The target is a bacterial M23 family metallopeptidase, and the binder is a nanobody that reaches it mostly through its long third loop, CDR3. The site is chemically mixed. Ile40, Tyr41, Leu54 and Val62 offer greasy surface, but Lys16, Arg56, Arg75 and Arg104 put positive charge around it, and Asp19 and Glu48 add negative charge nearby. A loop running through Ser107, Val108 and Pro109 offers hydrogen bonds and a further greasy patch. A binder must therefore bury nonpolar side chains without stranding a charge or setting like charges against each other. Every structure and every binding outcome described here is computed; none is measured.

Target sequence: MQGKVVTAFRAPDNGKPNDGIDIEVPAGTSVKAAEGGTVIYAGGGLAEFGNTVLIRHDNGLVTVYGHADALKVERNQRVNKGDVIATAGKSGKTSTPKVHFEVRKNSVPVDPSKYLQ

Starting nanobody, numbered sequentially from its first residue: QVQLQESGGGLVAAGGSLRLSCAASGNTSSIDVMGWYRQAPGKERELVASITRSGSTNYADSVKGRFTISRDNAKNTVYLAMASLKPEDTAVYYCAALDDTGGEFDDYRFFPFRYWGQGTQVTVSS

Backbone model:
Amino acid sequence: MQGKVVTAFRAPDNGKPNDGIDIEVPAGTSVKAAEGGTVIYAGGGLAEFGNTVLIRHDNGLVTVYGHADALKVERNQRVNKGDVIATAGKSGKTSTPKVHFEVRKNSVPVDPSKYLQ
Amino acid sequence: QVQLQESGGGLVAAGGSLRLSCAASGNTSSIDVMGWYRQAPGKERELVASITRSGSTNYADSVKGRFTISRDNAKNTVYLAMASLKPEDTAVYYCAALDDTGGEFDDYRFFPFRYWGQGTQVTVSS
């Protein structure tokens, strides 16, 4: 993941702890899958995060990629680590271009830094 | 902003029963899915049960037939009735909630719960 983390895991964000990290990047920057998996959600129904991709991986892991401008994948699509899945944007509740990135284990947010290798 | 407060935990003998409650406060009109997770010492937090506003329920296999989730939408409260408790049910139990997503999420195993309570301890003695 390329870019500067501007909001850390569990830092206050909109009156609640951040469930992931926010990474400042130019709008239009390619957003790439952190690991291989299956897209289980690609849409705009999460108002805070805007256009969002969720990818299911092994061992109950899910990665979340929010604030996208365009989505490049759809539900049920298989992806490999490093595949472009979206472009970064300002969708949802953000004033600056960035990627909201979460890792969830069995739906529970965990520190993403362990998974950004 | 939504706050969740669990209650009803405690110490109980094996074979006994407890009823957990979780009251939601704040901007609760947007909440669709509520659920219960648990975390035993040294283990990962796991889903126990979930319920949608419309009443659709899901349960972990380990608790089916023993636990019942229910919901009082007027009180913004979810309940977990736990019967036939086993020492293996010993854990901190956490309430969780997710806002309405416009129906785009229909797989309960991957609900991205946004709000979490602080947890209530359940201890089942042998």

In the starting design, the binder's Phe110 packs on the target's Ile40, Arg56 and Val62, Phe105 lies on Tyr41 and Leu54, and the framework residues Tyr37, Arg45 and Trp116 rest on Val108.

### Mutant 1: positions 100, 111 and 114

The changes, all in CDR3, are alanine in place of Asp100, valine in place of Phe111 and glutamine in place of Arg114. Asp100 only grazes the target's Gly45, and Phe111 hydrogen-bonds to Ser107 through its backbone. Arg114 forms salt bridges with Asp19 and Glu48 and packs on Phe49, yet sits near the like charges of Lys16 and Arg104.

Predicted affinity increases, and the mutant becomes the running best. Gln114 keeps its packing on Glu48 and Phe49, while binder residues Asp99 and Thr101 gain backbone-to-backbone hydrogen bonds with Ala47 and Gly45. Relief of like charge at position 114 may help, but the three changes are not separated.

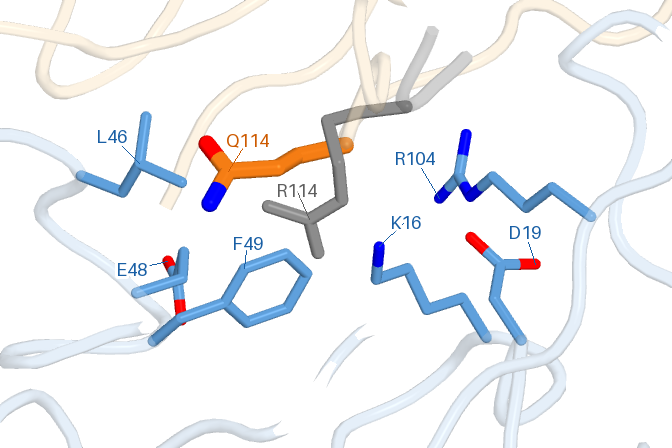
Glutamine in place of the binder's Arg114, near the target's Lys16, Asp19, Glu48, Phe49 and Arg104; the old side chain is gray, the new one orange and the target's residues blue. Only one of the repeated predictions is pictured each time, with dashes for its possible hydrogen bonds; only those that persist from model to model count as bonds in the text.

### Mutant 2: position 100

A single change puts aspartate in place of Ala100, which lightly touches the target's Gly45 and Leu46.

The mutant ranks far lower in the prediction, so the running best stands. Asp100 now packs on Ala47, but the backbone hydrogen bonds from Asp99 and Thr101 are gone. The larger, charged side chain probably suits this tight stretch less well than a small, neutral one.

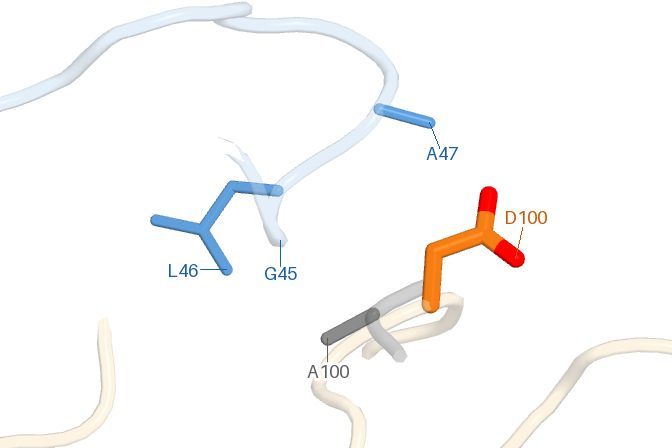
Aspartate in place of the binder's Ala100, with the target's Gly45, Leu46 and Ala47.

### Mutant 3: positions 100, 104, 105 and 112

Here aspartate in place of Ala100 returns, joined by glycine in place of Glu104, proline in place of Phe105 and leucine in place of Pro112. Glu104 packs on and hydrogen-bonds to the target's Tyr41; Phe105 packs on Tyr41, Leu46 and Leu54; Pro112 packs on Leu54.

The set is predicted to destabilize the complex severely and is not carried forward. The model cannot place the binder with confidence, so no new contacts can be read. Asp100 is already costly alone; what the other three add is unresolved.

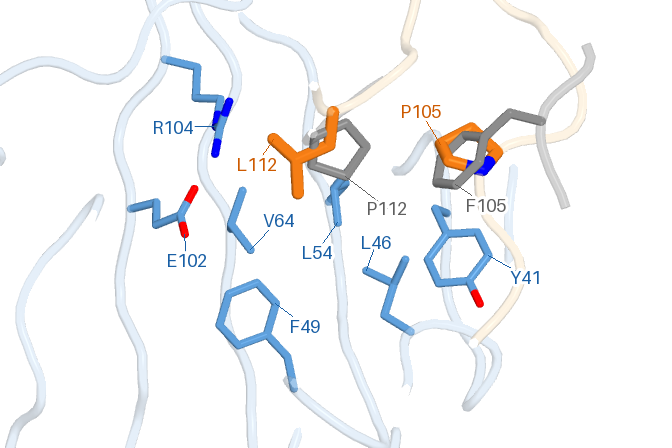
Leucine in place of the binder's Pro112 and proline in place of Phe105, near the target's Tyr41, Leu46, Phe49 and Leu54.

### Mutant 4: positions 99, 110 and 113

The changes are tyrosine in place of Asp99, tyrosine in place of Phe110 and leucine in place of Phe113. Asp99 holds Ala47 backbone to backbone, Phe110 packs on Ile40, Arg56 and Val62, and Phe113 hydrogen-bonds to Arg104 through its backbone.

In the prediction this mutant comes out far behind, and the running best is unchanged. Its pose is too uncertain to interpret. One possible cost is the polar hydroxyl that Tyr110 brings to a largely nonpolar contact, though the set does not isolate it.

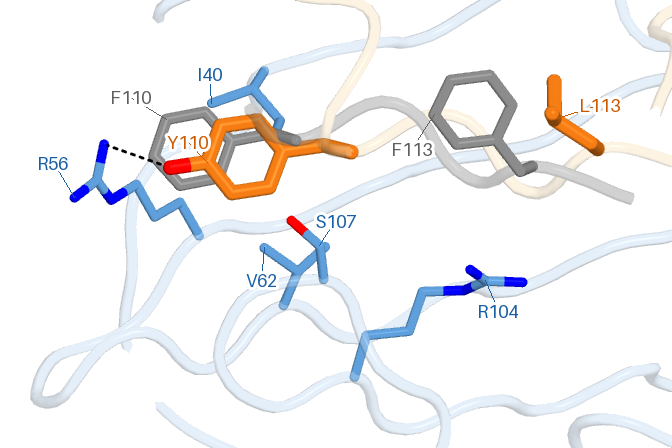
Tyrosine in place of the binder's Phe110 and leucine in place of Phe113, with the target's Ile40, Arg56, Val62, Arg104 and Ser107.

### Mutant 5: positions 27, 99, 106 and 112

This mutant carries glycine in place of Asn27 in CDR1, asparagine in place of Asp99, asparagine in place of Asp106 and leucine in place of Pro112. Asn27 has no steady contact. Asp99 bonds to Ala47 through its backbone, Asp106 forms a salt bridge with Arg75, and Pro112 packs on Leu54.

Predicted affinity decreases sharply, and the set is dropped. Leu112 does gain packing on Phe49, Val64 and Arg104, but Asn99 and Asn106 lose their contacts, and Thr101 loses its bond to Gly45. Neutral asparagine cannot replace aspartate's salt bridge with Arg75, which may be part of the loss.

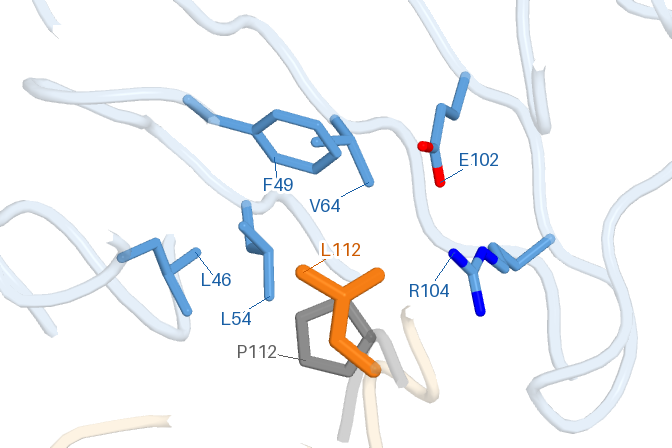
Leucine in place of the binder's Pro112, near the target's Leu46, Phe49, Leu54, Val64 and Arg104.

### Mutant 6: positions 27, 100, 105 and 115

The changes are valine in place of Asn27, proline in place of Ala100, valine in place of Phe105 and serine in place of Tyr115. Asn27 is idle and Ala100 makes only light contact, whereas Phe105 packs on Tyr41, Leu46 and Leu54, and Tyr115 packs on and hydrogen-bonds to Glu48.

The combination ranks far lower by prediction, leaving the running best in place. No reliable pose emerges. Valine and serine are both much smaller than the aromatic residues they replace, so lost packing is a likely contributor.

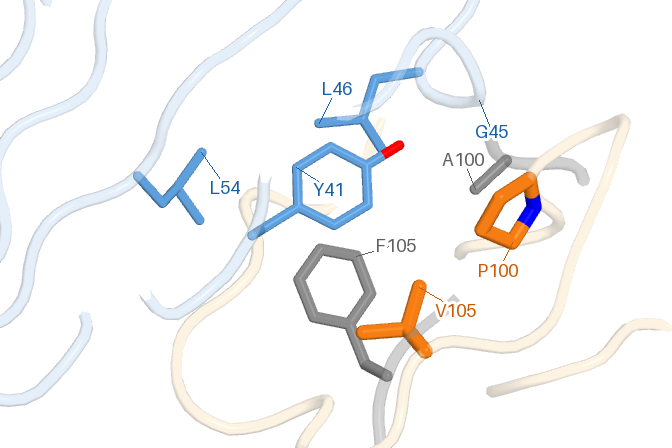
Valine in place of the binder's Phe105 and proline in place of Ala100, with the target's Tyr41, Gly45, Leu46 and Leu54.

### Mutant 7: position 105

Leucine in place of Phe105 is the only change. The phenylalanine packs on the target's Tyr41, Leu46 and Leu54.

The mutant is predicted to destabilize the complex, plainly though not drastically, and is not kept. Leu105 still packs on Tyr41 but no longer on Leu46 or Leu54, while Pro112 picks up Phe49. Leucine is nonpolar too, so the missing aromatic ring is the likelier reason.

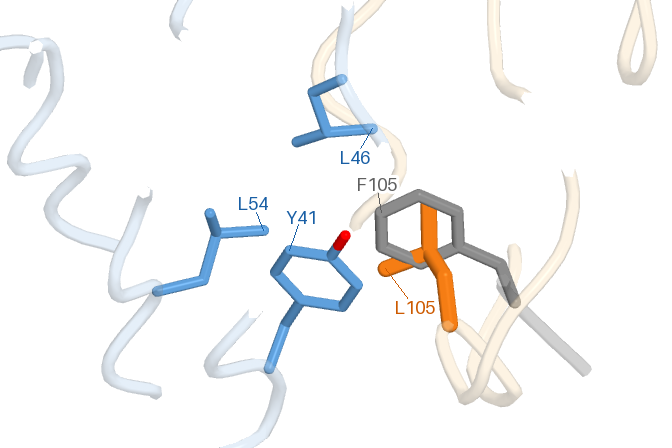
Leucine in place of the binder's Phe105, with the target's Tyr41, Leu46 and Leu54.

### Mutant 8: positions 105, 110 and 113

Leucine in place of Phe105 recurs, now with tyrosine in place of Phe110 and asparagine in place of Phe113. The old residues pack on Tyr41, Leu46 and Leu54 (Phe105), pack on Ile40, Arg56 and Val62 (Phe110), and bond through the backbone to Arg104 (Phe113).

This one falls far behind in the prediction, further than Leu105 does alone, and the running best stays. With no trustworthy pose, the extra loss can be assigned only to the added changes as a group.

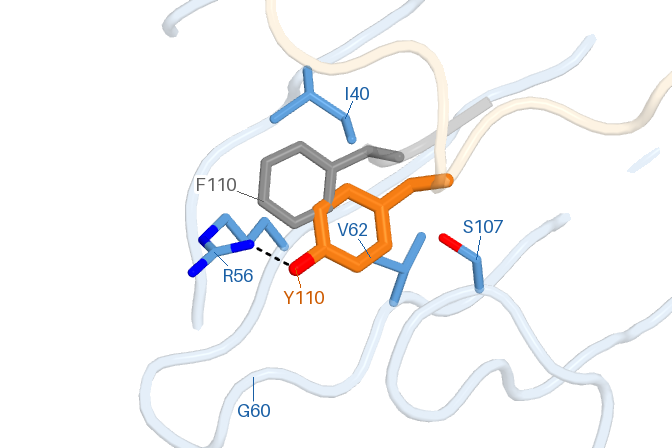
Tyrosine in place of the binder's Phe110, near the target's Ile40, Arg56, Gly60, Val62 and Ser107.

### Mutant 9: positions 101, 110 and 112

The changes are serine in place of Thr101, glycine in place of Phe110 and arginine in place of Pro112. Thr101 bonds to Gly45 backbone to backbone, Phe110 packs on Ile40, Arg56 and Val62, and Pro112 packs on Leu54.

A large drop in predicted affinity follows, and nothing is carried forward. The new contacts cannot be resolved. Glycine has no side chain to cover Ile40 and Val62, which probably matters, although the other two changes may contribute.

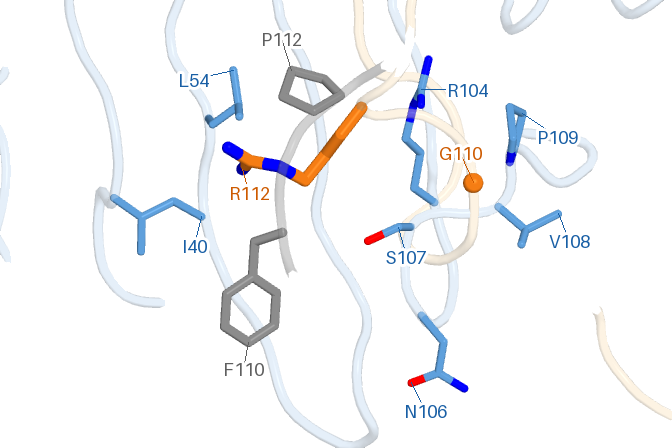
Arginine in place of the binder's Pro112 and glycine in place of Phe110, laid onto the earlier design's pose, with the target's Ile40, Leu54, Arg104 and Ser107.

### Mutant 10: position 113

Tyrosine in place of Phe113 stands alone. The phenylalanine's listed contact is a backbone hydrogen bond to the target's Arg104.

The mutant comes out ahead in the prediction and becomes the running best. Tyr113 keeps the backbone bond and adds packing on Ser107. A partly polar aromatic ring plausibly suits the polar surface of Ser107 and Arg104 better than a purely nonpolar one.

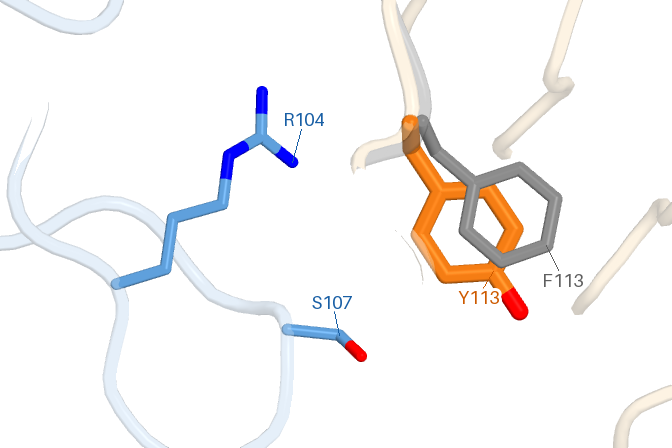
Tyrosine in place of the binder's Phe113, with the target's Arg104 and Ser107.

### Mutant 11: positions 98, 105 and 113

The changes are phenylalanine in place of Leu98, asparagine in place of Phe105 and asparagine in place of Tyr113. Leu98 only brushes Leu46, Phe105 packs on Tyr41 and Leu46, and Tyr113 combines its backbone bond to Arg104 with packing on Ser107.

The trio is predicted to destabilize the complex strongly, so the running best holds. No pose is dependable. Small, polar asparagine is a poor substitute for an aromatic ring on Tyr41 and Leu46, which may explain part of the result.

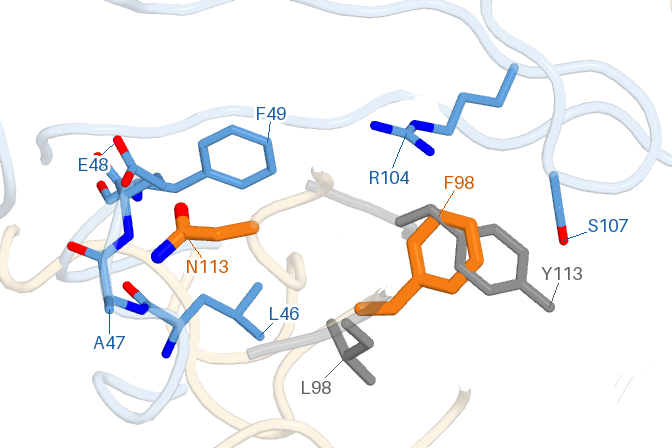
Phenylalanine in place of the binder's Leu98 and asparagine in place of Tyr113, laid onto the earlier design's pose, near the target's Leu46, Ala47, Arg104 and Ser107.

### Mutant 12: positions 110, 111 and 113

Here aspartate in place of Phe110 joins tyrosine in place of Val111 and glutamine in place of Tyr113. Phe110 packs on Ile40, Arg56 and Val62; it and Val111 both bond to Ser107 through their backbones. Tyr113 bonds to Arg104 in the same way and packs on Ser107.

Predicted affinity again decreases greatly, and the set is set aside. The complex has no well-defined pose. A charged aspartate is poorly matched to Ile40 and Val62, a likely but unisolated cost.

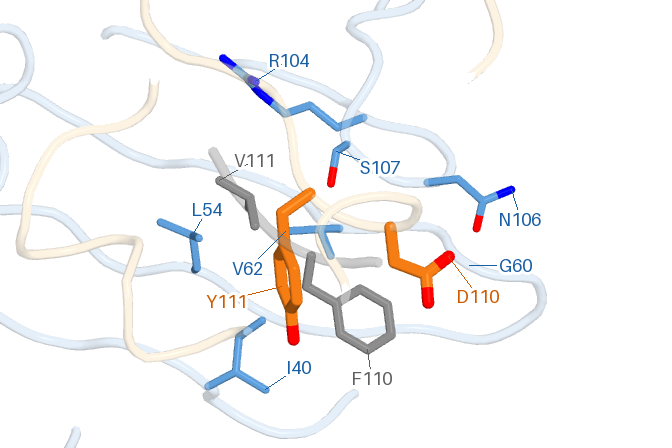
Aspartate in place of the binder's Phe110 and tyrosine in place of Val111, laid onto the earlier design's pose, with the target's Ile40, Leu54, Val62 and Ser107.

### Mutant 13: positions 30, 98, 105 and 108

The changes are glycine in place of Ser30 in CDR1, valine in place of Leu98, tryptophan in place of Phe105 and proline in place of Tyr108. Ser30 makes no steady contact, Leu98 brushes Leu46, Phe105 packs on Tyr41 and Leu46, and Tyr108 bonds to Ser107 through its backbone.

This mutant ranks higher in the prediction and is the new running best. Trp105 packs on Tyr41 and Leu54, and Pro108 keeps the backbone bond. Elsewhere, Glu104 gains a salt bridge with Arg75, and the Gln114 side chain bonds to the backbone of Glu48. Tryptophan's larger aromatic surface may help, but the four changes share the credit.

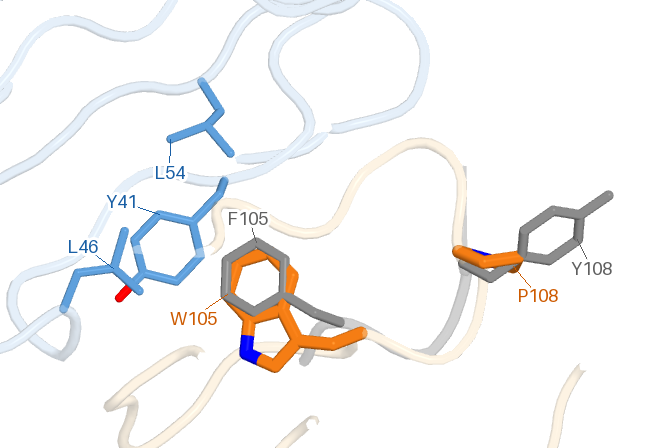
Tryptophan in place of the binder's Phe105 and proline in place of Tyr108, near the target's Tyr41, Leu46 and Leu54.

### Mutant 14: positions 103, 104 and 109

The changes are leucine in place of Gly103, glutamine in place of Glu104 and glutamate in place of Arg109. Gly103 grazes Tyr41, Glu104 holds Arg75 in a salt bridge, and Arg109 packs on Asn106 and makes two hydrogen bonds to Ser107 through its backbone.

The prediction puts it far behind, and the running best remains. Glu109 keeps both backbone bonds. Leu103 packs on Tyr41 and Leu46, but Trp105 loses its packing on Tyr41 and Leu54. Asp106 takes up a salt bridge with Arg75, which neutral Gln104 cannot form. The bulkier Leu103 may crowd out the tryptophan.

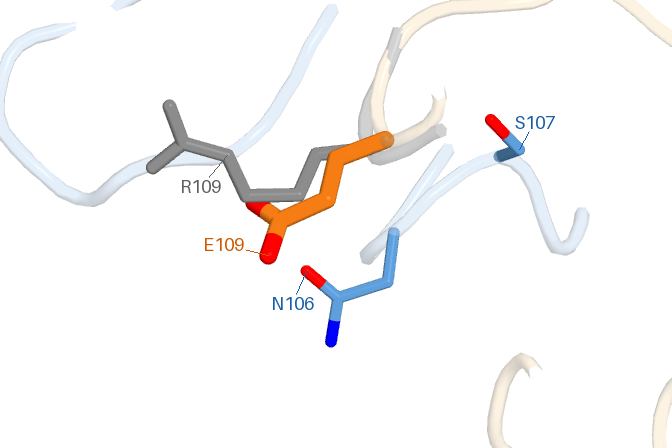
Glutamate in place of the binder's Arg109, with the target's Asn106 and Ser107.

### Mutant 15: positions 101, 110, 113 and 115

The changes are histidine in place of Thr101, aspartate in place of Phe110, leucine in place of Tyr113 and isoleucine in place of Tyr115. Thr101 bonds to Gly45 backbone to backbone. Phe110 packs on Ile40, Arg56 and Val62 and bonds to Ser107 through its backbone. Tyr113 contacts Arg104 and Ser107, and Tyr115 packs on and hydrogen-bonds to Glu48.

The mutant is predicted to destabilize the complex by a wide margin and is not adopted. Asp110 does form a salt bridge with Arg56, but its contact with Ile40 is gone. Leu113 and Ile115 make no steady contact, and Tyr37 and Arg45 lose their packing on Val108. Isoleucine cannot hydrogen-bond to Glu48 through its side chain, one probable part of the loss.

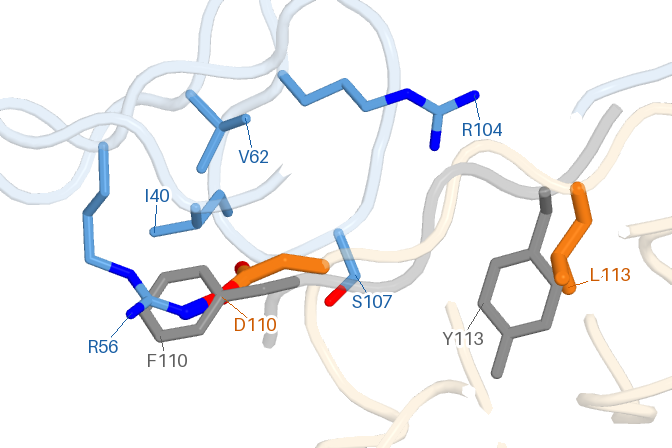
Aspartate in place of the binder's Phe110 and leucine in place of Tyr113, near the target's Ile40, Arg56, Val62, Arg104 and Ser107.

### The best design

The overall best is mutant 13, which ranks far higher than the starting design in the prediction. It combines the changes of mutants 1, 10 and 13.

Best nanobody: QVQLQESGGGLVAAGGSLRLSCAASGNTSGIDVMGWYRQAPGKERELVASITRSGSTNYADSVKGRFTISRDNAKNTVYLAMASLKPEDTAVYYCAAVDATGGEWDDPRFVPYQYWGQGTQVTVSS

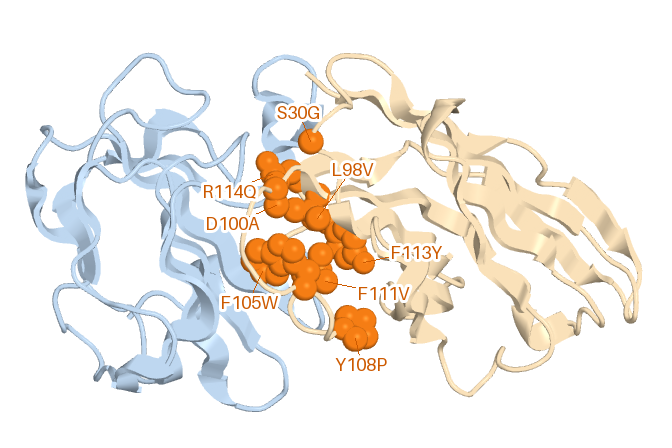
The whole final complex, with the target pale blue, the binder pale orange and the side chains that differ from the start shown as orange spheres.

### What this target wants from a binder

The predictions favor a CDR3 that covers the greasy patches with aromatic rings and holds the neighbouring loops through its backbone. Position 105 needs a broad aromatic residue: leucine alone is worse than phenylalanine, and tryptophan appears in a favorable set. Phenylalanine at 110 suits Ile40, Arg56 and Val62; tyrosine, glycine and aspartate there all occur in failed sets, so their individual costs remain uncertain.

Position 100 favors small, neutral alanine over aspartate, with the backbone bonds of Asp99 and Thr101 intact beside it. Tyrosine at 113 is better than phenylalanine when tested alone. Tyrosine at 115 and glutamine at 114 suit the area around Glu48, where glutamine also avoids setting a positive charge near Lys16 and Arg104. Glutamate at 104 can pair with Arg75, and proline at 112 packs on Leu46 and Leu54; replacements for either appear only in failed combinations. The framework's Tyr37, Arg45 and Trp116, never varied, cover Val108.

What to avoid, on these predictions, is aspartate at 100, loss of the aromatic ring at 105 and, more tentatively, polar or missing side chains at 110. A new contact is not enough by itself: Leu112, Leu103 and Asp110 all gain some in mutants that fall far behind.